User: A glutamate sits on a helix of my target, between a glycine-rich loop and a patch of small, mostly nonpolar side chains. The target is a nuclear transport factor 2 family protein from a Betaproteobacteria bacterium. What does a nanobody need at this site?

Target: MLVALLVVGCSRTDPEKALRAAVAEMESAVKARDNARLMNFLASDFSRSGAGGMTKDEARRTVGAVFLTNPNIYVNATIRELEFTGSEAKVRITVIAGGGSGIIPERAQSWDFNTRWRFEKDKWWIERAEWTELL

Starting nanobody: EVQLVESGGGLVQAGGSLRLSCAASGSGAIFLFMRWYRQAPGKQRELVASIYYGGDTDYVDSVKGRFTISRDNAENTLYLQMNSLKPEDTAVYYCWDFVLDGPFHDYWGQGTQVTVSS

Structure prediction before any mutation:
């Protein structure tokens, strides 16, 4: 009985806990320069908001280019705001990232990512993102 | 900062050809991917073609086989070769670059007019 409840319980993860874990996994994927693992969080209909929008496939190719040109990546992602509405979530994430030879200094840059997620097929997916550079 | 300047537009008869150029100013930037857009009078701006860092390309169906997007790495210049032009290709053509120059930025050119007469 307890074993069966534990198995069922795995499918009932707290939505906030699951979404925070997803962000942590994305951060880990970026640190490892693992494009495939990172792209697994984007919905198939993902788009970047704003002028010159970007599809999932374009994001994949762009991030691939970033990983090729930056052999060492330093990244920190901090959730600033998290708002749930049914099976959707809005998450503002501050990202500080930099690249270089590893001793690296002051090439870090920070952004606020405003992301919209949906819960589908027992997983959180990013369906839209936009970002602004922080000074 | 990166600045984009389009050139090569003009008036051409249907069936003719034009080659558009987009020169990028600014050193040290990594041009992650680039696009041509166009906007006909009274219409929304639409995507025409894309070229990615690795050289792969994509085109909207209405221009496949007629238009070729390319990049000159040495001159950091984006091109659009337009063949078999039709009056429906009449538009202002804009280049768009997604650039890593410290942060990520996208830049727009100011546009070049293409007019195809029948």
């Amino acid at each position: 009985m307890l074993v069966a409840l534990l198995v069922v319980g795995c499918s009932r993860t707290d939505p906030e806990k699951a979404l925070r874990a997803a962000v942590a996994e994305m951060e880990s994927a970026v640190k490892a320069r693992d494009n495939a693992r990172l792209m697994n969080f984007l919905a198939s209909d993902f788009s970047r908001s704003g002028a010159g929008g970007m599809t999932k496939d374009e994001a994949r190719r762009t991030v691939g280019a970033v990983f090729l040109t930056n052999p060492n990546i330093y990244v920190n992602a901090t959730i600033r705001e998290l708002e749930f509405t049914g099976s959707e979530a809005k998450v503002r994430i501050t990202v500080i990232a930099g690249g270089g030879s590893g001793i690296i200094p002051e090439r870090a840059q920070s952004w606020d990512f405003n992301t919209r997620w949906r819960f589908e097929k027992d997983k959180w997916w990013i369906e839209r993102a936009e970002w602004t550079e922080l000074l | 900062e990166v600045q984009l300047v389009e050139s090569g537009g003009g008036l051409v008869q249907a069936g003719g050809s034009l080659r558009l150029s987009c020169a990028a100013s600014g050193s040290g930037a990594i041009f992650l991917f680039m696009r041509w857009y166009r906007q006909a009078p009274g219409k929304q701006r639409e995507l025409v073609a894309s070229i990615y860092y690795g050289g792969d390309t994509d085109y909207v169906d209405s221009v496949k086989g007629r238009f070729t997007i390319s990049r000159d790495n040495a001159e950091n210049t984006l091109y659009l070769q337009m063949n078999s032009l039709k009056p429906e290709d009449t538009a202002v053509y804009y280049c768009w670059d997604f650039v890593l120059d410290g942060p990520f930025h996208d830049y727009w050119g100011q546009g070049t007019q293409v007019t195809v007469s029948s």

Expert: The structures and outcomes here all come from computation, with nothing measured. Numbering runs sequentially along each chain.

That glutamate is Glu58, which starts out salt-bridged to binder Arg35. Binder Leu32 and Tyr53 lie further along the helix, around target Ala65, while CDR3 reaches target Gln109 and Glu133 on the strands.

User: What does P103V do in the binder's CDR3?

Expert: Predicted affinity is lower. Pro103 rests against target Gln109 and Glu133, whereas valine keeps only Gln109. Proline's ring may also help shape the loop. The starting design remains the current lead.

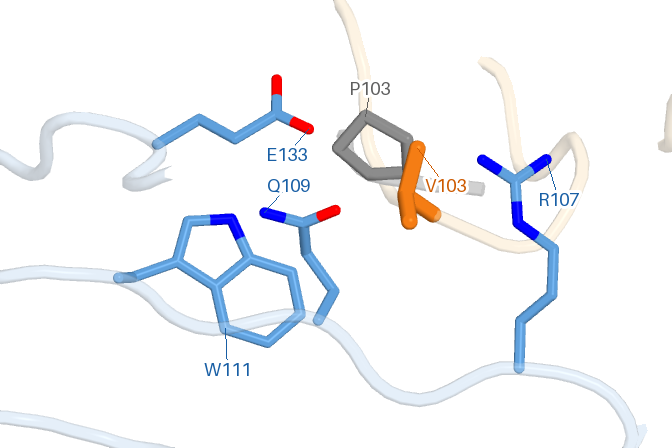
P103V near target Gln109 and Glu133, with the old side chain gray, the new one orange and target residues blue. Throughout, dashed lines are the polar contacts of just the one model drawn; the discussion ignores those that don't recur across predictions.

User: And L100Q?

Expert: The modelled interface improves, making this variant the current lead. Leucine only grazes target Asn70, but glutamine hydrogen-bonds to it, plausibly a better match for a polar partner. Binder Phe104 also gains a backbone hydrogen bond to target Gln109, although binder Leu32 and Phe98 lose some packing.

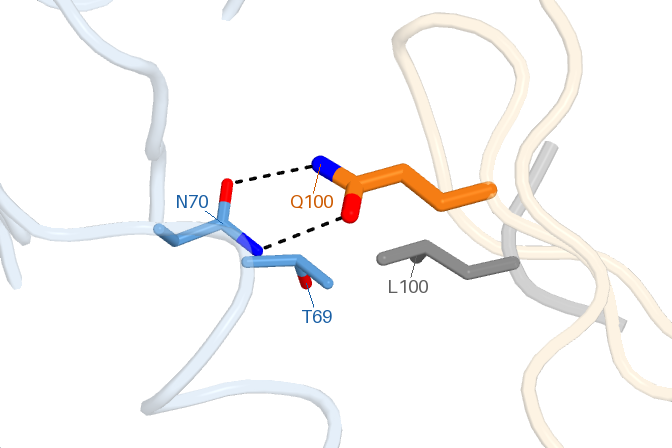
L100Q beside target Thr69 and Asn70.

User: How about Y52F with F104I?

Expert: Predicted affinity is higher, and both mutations carry forward. Phe52 lies against target Glu58 and Arg61 as tyrosine does, so the hydroxyl seems dispensable. Ile104 gives up target Trp111 but keeps Val66 and the backbone bond to Gln109. Neither mutation can be credited alone.

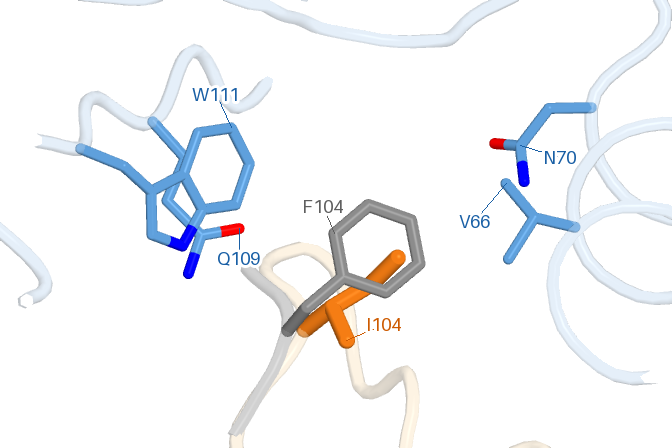
F104I among target Val66, Gln109 and Trp111.

User: What comes of V99I and H105R?

Expert: The modelled interface improves, and the pair joins the current lead. Arg105 replaces histidine's hydrogen bond to target Glu133 with a salt bridge, despite approaching the positive target Arg107. Neither residue at binder position 99 makes a lasting contact. The charge pair is the likelier explanation, though this variant does not isolate it.

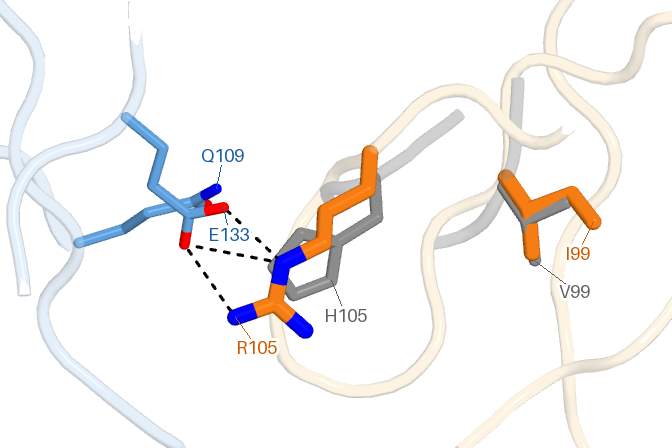
H105R and V99I, with target Gln109 and Glu133.

User: And F52K plus D58Q?

Expert: Predicted affinity is far lower, so both are dropped. In the current lead, binder Phe52 and Asp58 both engage target Arg61, by packing and a salt bridge respectively. The variant cannot be placed reliably, so its contacts are unknown. Adding a positive charge and removing a negative one beside that arginine may be the trouble.

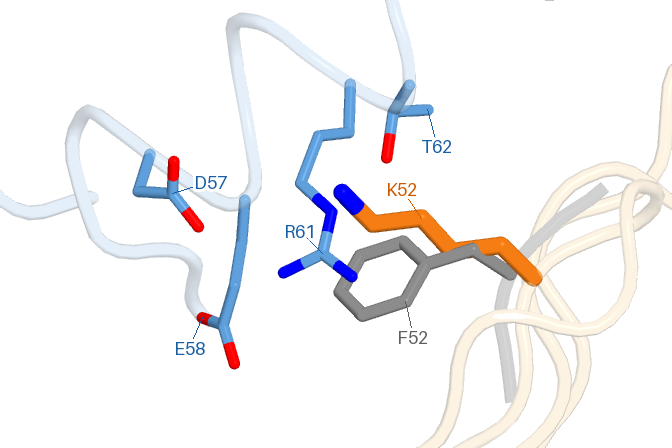
F52K laid onto the earlier design's pose, near target Glu58 and Arg61.

User: What about F33M?

Expert: Predicted affinity is essentially unchanged, and the current lead stays. Phe33 contacts target Met54 and Glu58, while methionine retains only Met54, suggesting that the ring's contact with the glutamate adds little.

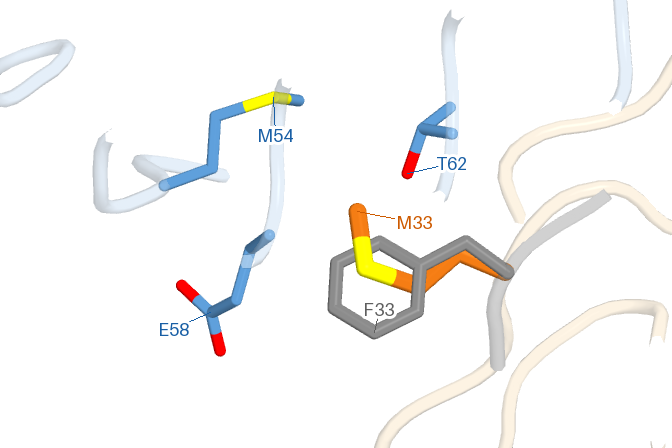
F33M beside target Met54 and Glu58.

User: How does R105L fare?

Expert: The modelled interface deteriorates, so arginine stays. Leucine still leans on target Glu133 but cannot form the salt bridge. This single mutation suggests that the charge contributes beyond simple packing.

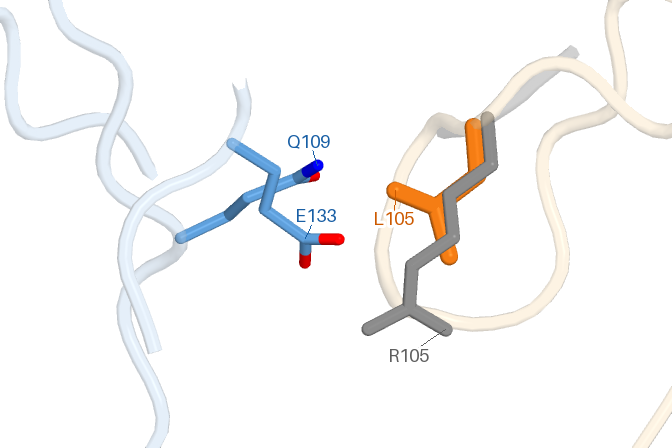
R105L near target Gln109 and Glu133.

User: What happens with R35H and P103L?

Expert: Predicted affinity is much lower, and neither is kept. Arg35 normally pairs with target Glu58 and hydrogen-bonds to the Gly53 backbone, while binder Pro103 meets target Gln109. No dependable binding arrangement emerges for the variant. A shorter, mostly neutral histidine probably cannot do both of arginine's jobs, but the leucine may share the blame.

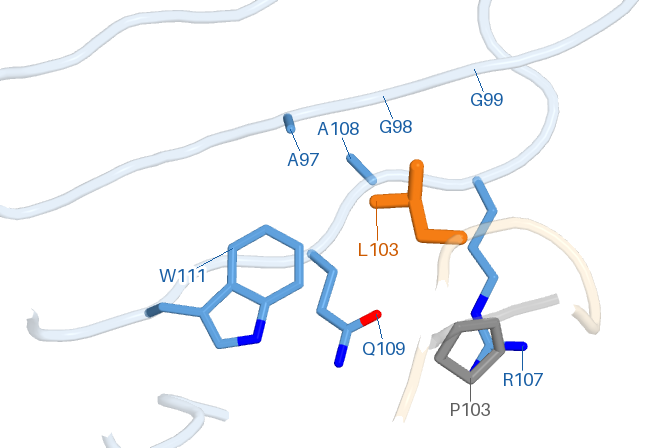
P103L among target Arg107, Gln109 and Trp111.

User: And F33L?

Expert: Predicted affinity is higher, and Leu33 enters the current lead. It keeps target Met54 and loses Glu58, just as methionine does, so the contacts do not explain why leucine fares better.

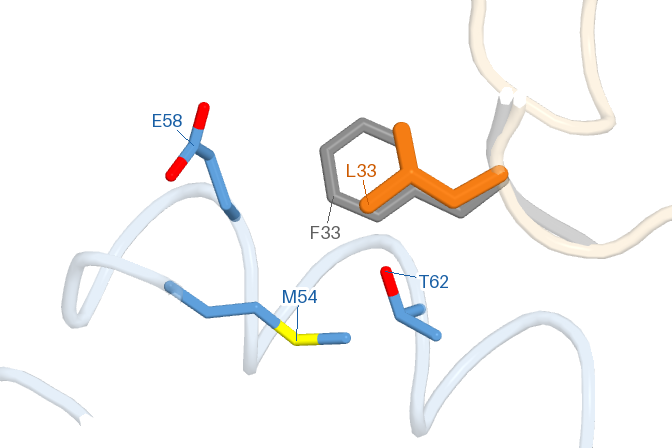
F33L beside target Met54, Glu58 and Thr62.

User: What about P103I together with R105L?

Expert: The modelled interface deteriorates, and the current lead stands. Ile103 sits against target Gln109, which proline now only skims, but Leu105 again forfeits the salt bridge to target Glu133. The result is consistent with R105L alone.

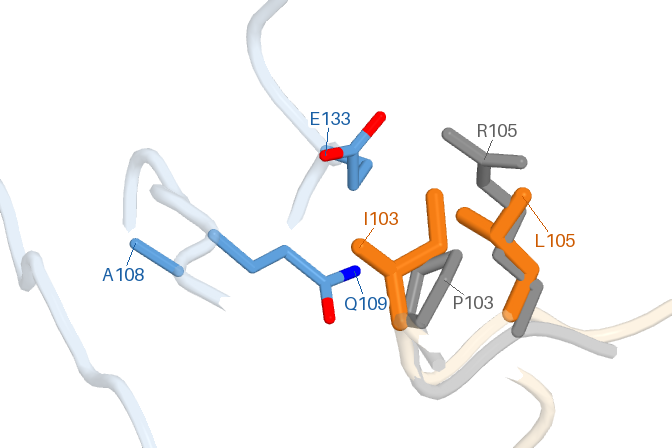
R105L and P103I, with target Gln109 and Glu133.

User: What does L32N do?

Expert: Predicted affinity is far lower, so leucine remains. Leu32 covers target Ala65 and Val66, which asparagine hardly reaches, and binder Ile104 loses Val66 too. A new hydrogen bond from binder Gln100 to target Thr69 does not compensate. A polar amide seems poorly suited to this nonpolar patch.

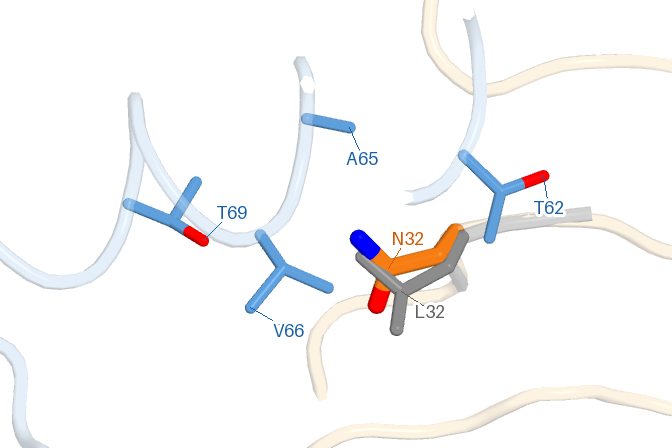
L32N facing target Thr62, Ala65 and Val66.

User: How about A29L and D106E?

Expert: The modelled interface improves, and both carry forward. Asp106 pairs with target Arg48 in the starting design but has no stable contact by this stage. Glutamate, one carbon longer, makes that salt bridge, and binder Gln100 gains a hydrogen bond to target Thr69. Position 29 has no regular target partner before or after, though an indirect contribution is possible.

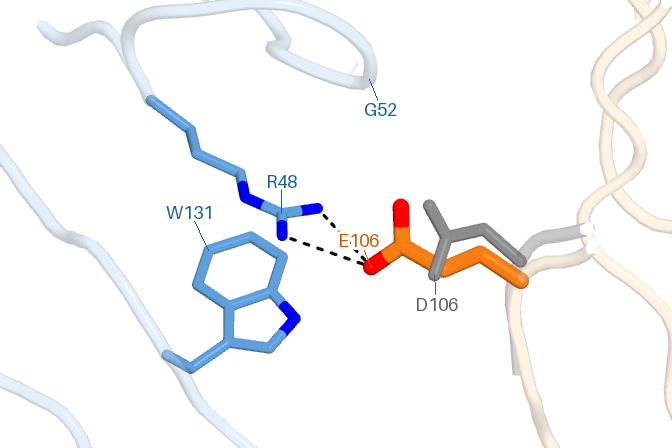
D106E near target Arg48, Gly52 and Trp131.

User: And D101N with P103V?

Expert: Predicted affinity is about the same, so neither is adopted. Asn101 loses aspartate's faint touch on target Arg107, and Val103 keeps target Gln109 while giving up proline's contact with Arg107. Those contacts may matter little. Why P103V costs something earlier but not in this pair is unclear.

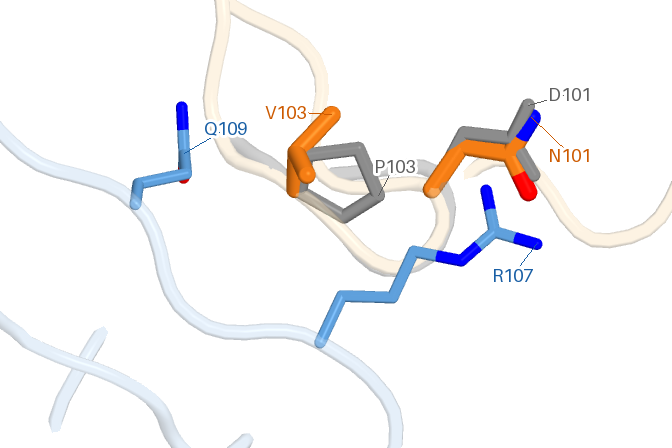
P103V and D101N beside target Arg107 and Gln109.

User: What follows from G54L and F98I?

Expert: Predicted affinity is higher, and this becomes the current lead. Binder Leu54 brushes target Leu68, where glycine makes no consistent contact, and binder Tyr53 now settles against Leu68 too. Ile98 trades phenylalanine's packing against target Thr62 for glancing contacts with target Met54 and Thr62. Wider coverage of the helix may explain the gain, but the two mutations are not separated.

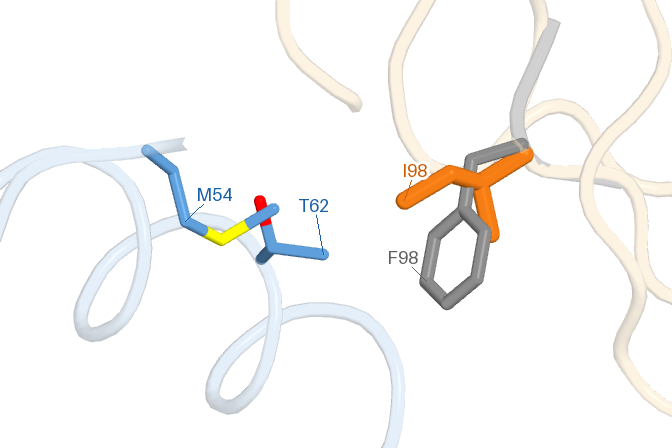
F98I near target Met54 and Thr62.

User: What about Y53E and E106D?

Expert: The modelled interface deteriorates, and both are discarded. Tyr53 spans target Ala65, Leu68 and Thr69, whereas glutamate keeps only Ala65. Asp106 loses the salt bridge to target Arg48, and binder Gln100 loses its bond to target Thr69. Either mutation could be responsible.

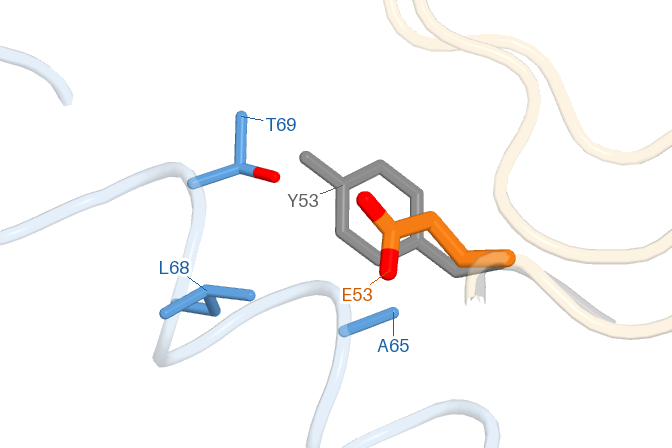
Y53E beside target Ala65, Leu68 and Thr69.

User: How does R35Y fare?

Expert: Predicted affinity is much lower, so Arg35 stays. Tyrosine hydrogen-bonds to target Glu58, but the salt bridge and the bond to the target Gly53 backbone disappear. New packing between binder Tyr37 and target Gly52 does not make up for them. Arginine's charge and its ability to link helix and loop appear important.

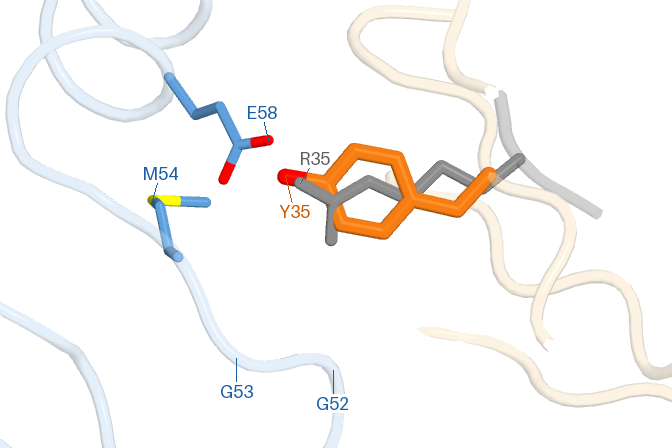
R35Y near target Gly52, Gly53 and Glu58.

User: And L32E with D56E?

Expert: The modelled interface deteriorates sharply, leaving the current lead in place. Glu32 keeps target Val66, loses Ala65 and hydrogen-bonds to Thr69, while binder Gln100 loses its own bond to that threonine. At binder position 56, the salt bridge to target Arg61 fades to a marginal contact. A charge on the nonpolar patch is probably costly, in line with L32N, though both mutations may contribute.

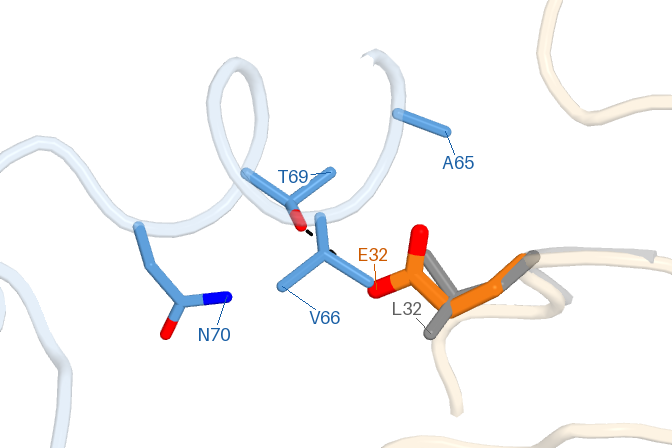
L32E among target Ala65, Val66 and Thr69.

User: Which design is best overall?

Expert: It is the current lead, carrying A29L, F33L, Y52F, G54L, F98I, V99I, L100Q, F104I, H105R and D106E. Its predicted affinity is far higher than the starting design's, and its interface is modelled with confidence.

Sequence: EVQLVESGGGLVQAGGSLRLSCAASGSGLIFLLMRWYRQAPGKQRELVASIFYLGDTDYVDSVKGRFTISRDNAENTLYLQMNSLKPEDTAVYYCWDIIQDGPIREYWGQGTQVTVSS

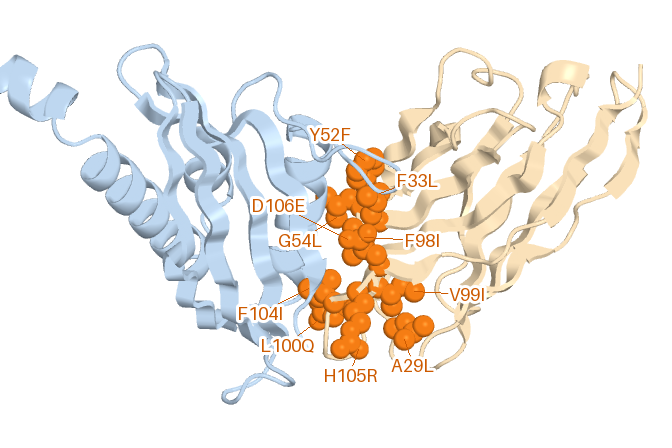
The whole final complex, with the target pale blue, the binder pale orange and side chains that differ from the start as orange spheres.

User: So what does this target want from a binder?

Expert: The predictions favor nonpolar coverage of the helix, surrounded by matched charges. The clearest preferences are binder Arg35, linking target Glu58 and Gly53, and binder Leu32, covering target Ala65 and Val66. Single mutations also support binder Gln100 at target Asn70, binder Arg105 at target Glu133 and binder Leu33 at target Met54.

Paired mutations give less direct support to binder Tyr53 and Ile104 along the helix, binder Phe52, Asp56 and Asp58 around target Arg61, and binder Glu106 reaching target Arg48.

On the binder, the predictions argue against polar or charged residues at 32, replacing arginine at 35 or 105, and making the surface opposite target Arg61 more positive. No variant that replaces Pro103 improves the modelled interface. Side-chain length seems to matter alongside charge, with glutamate favored at 106 and aspartate at 56.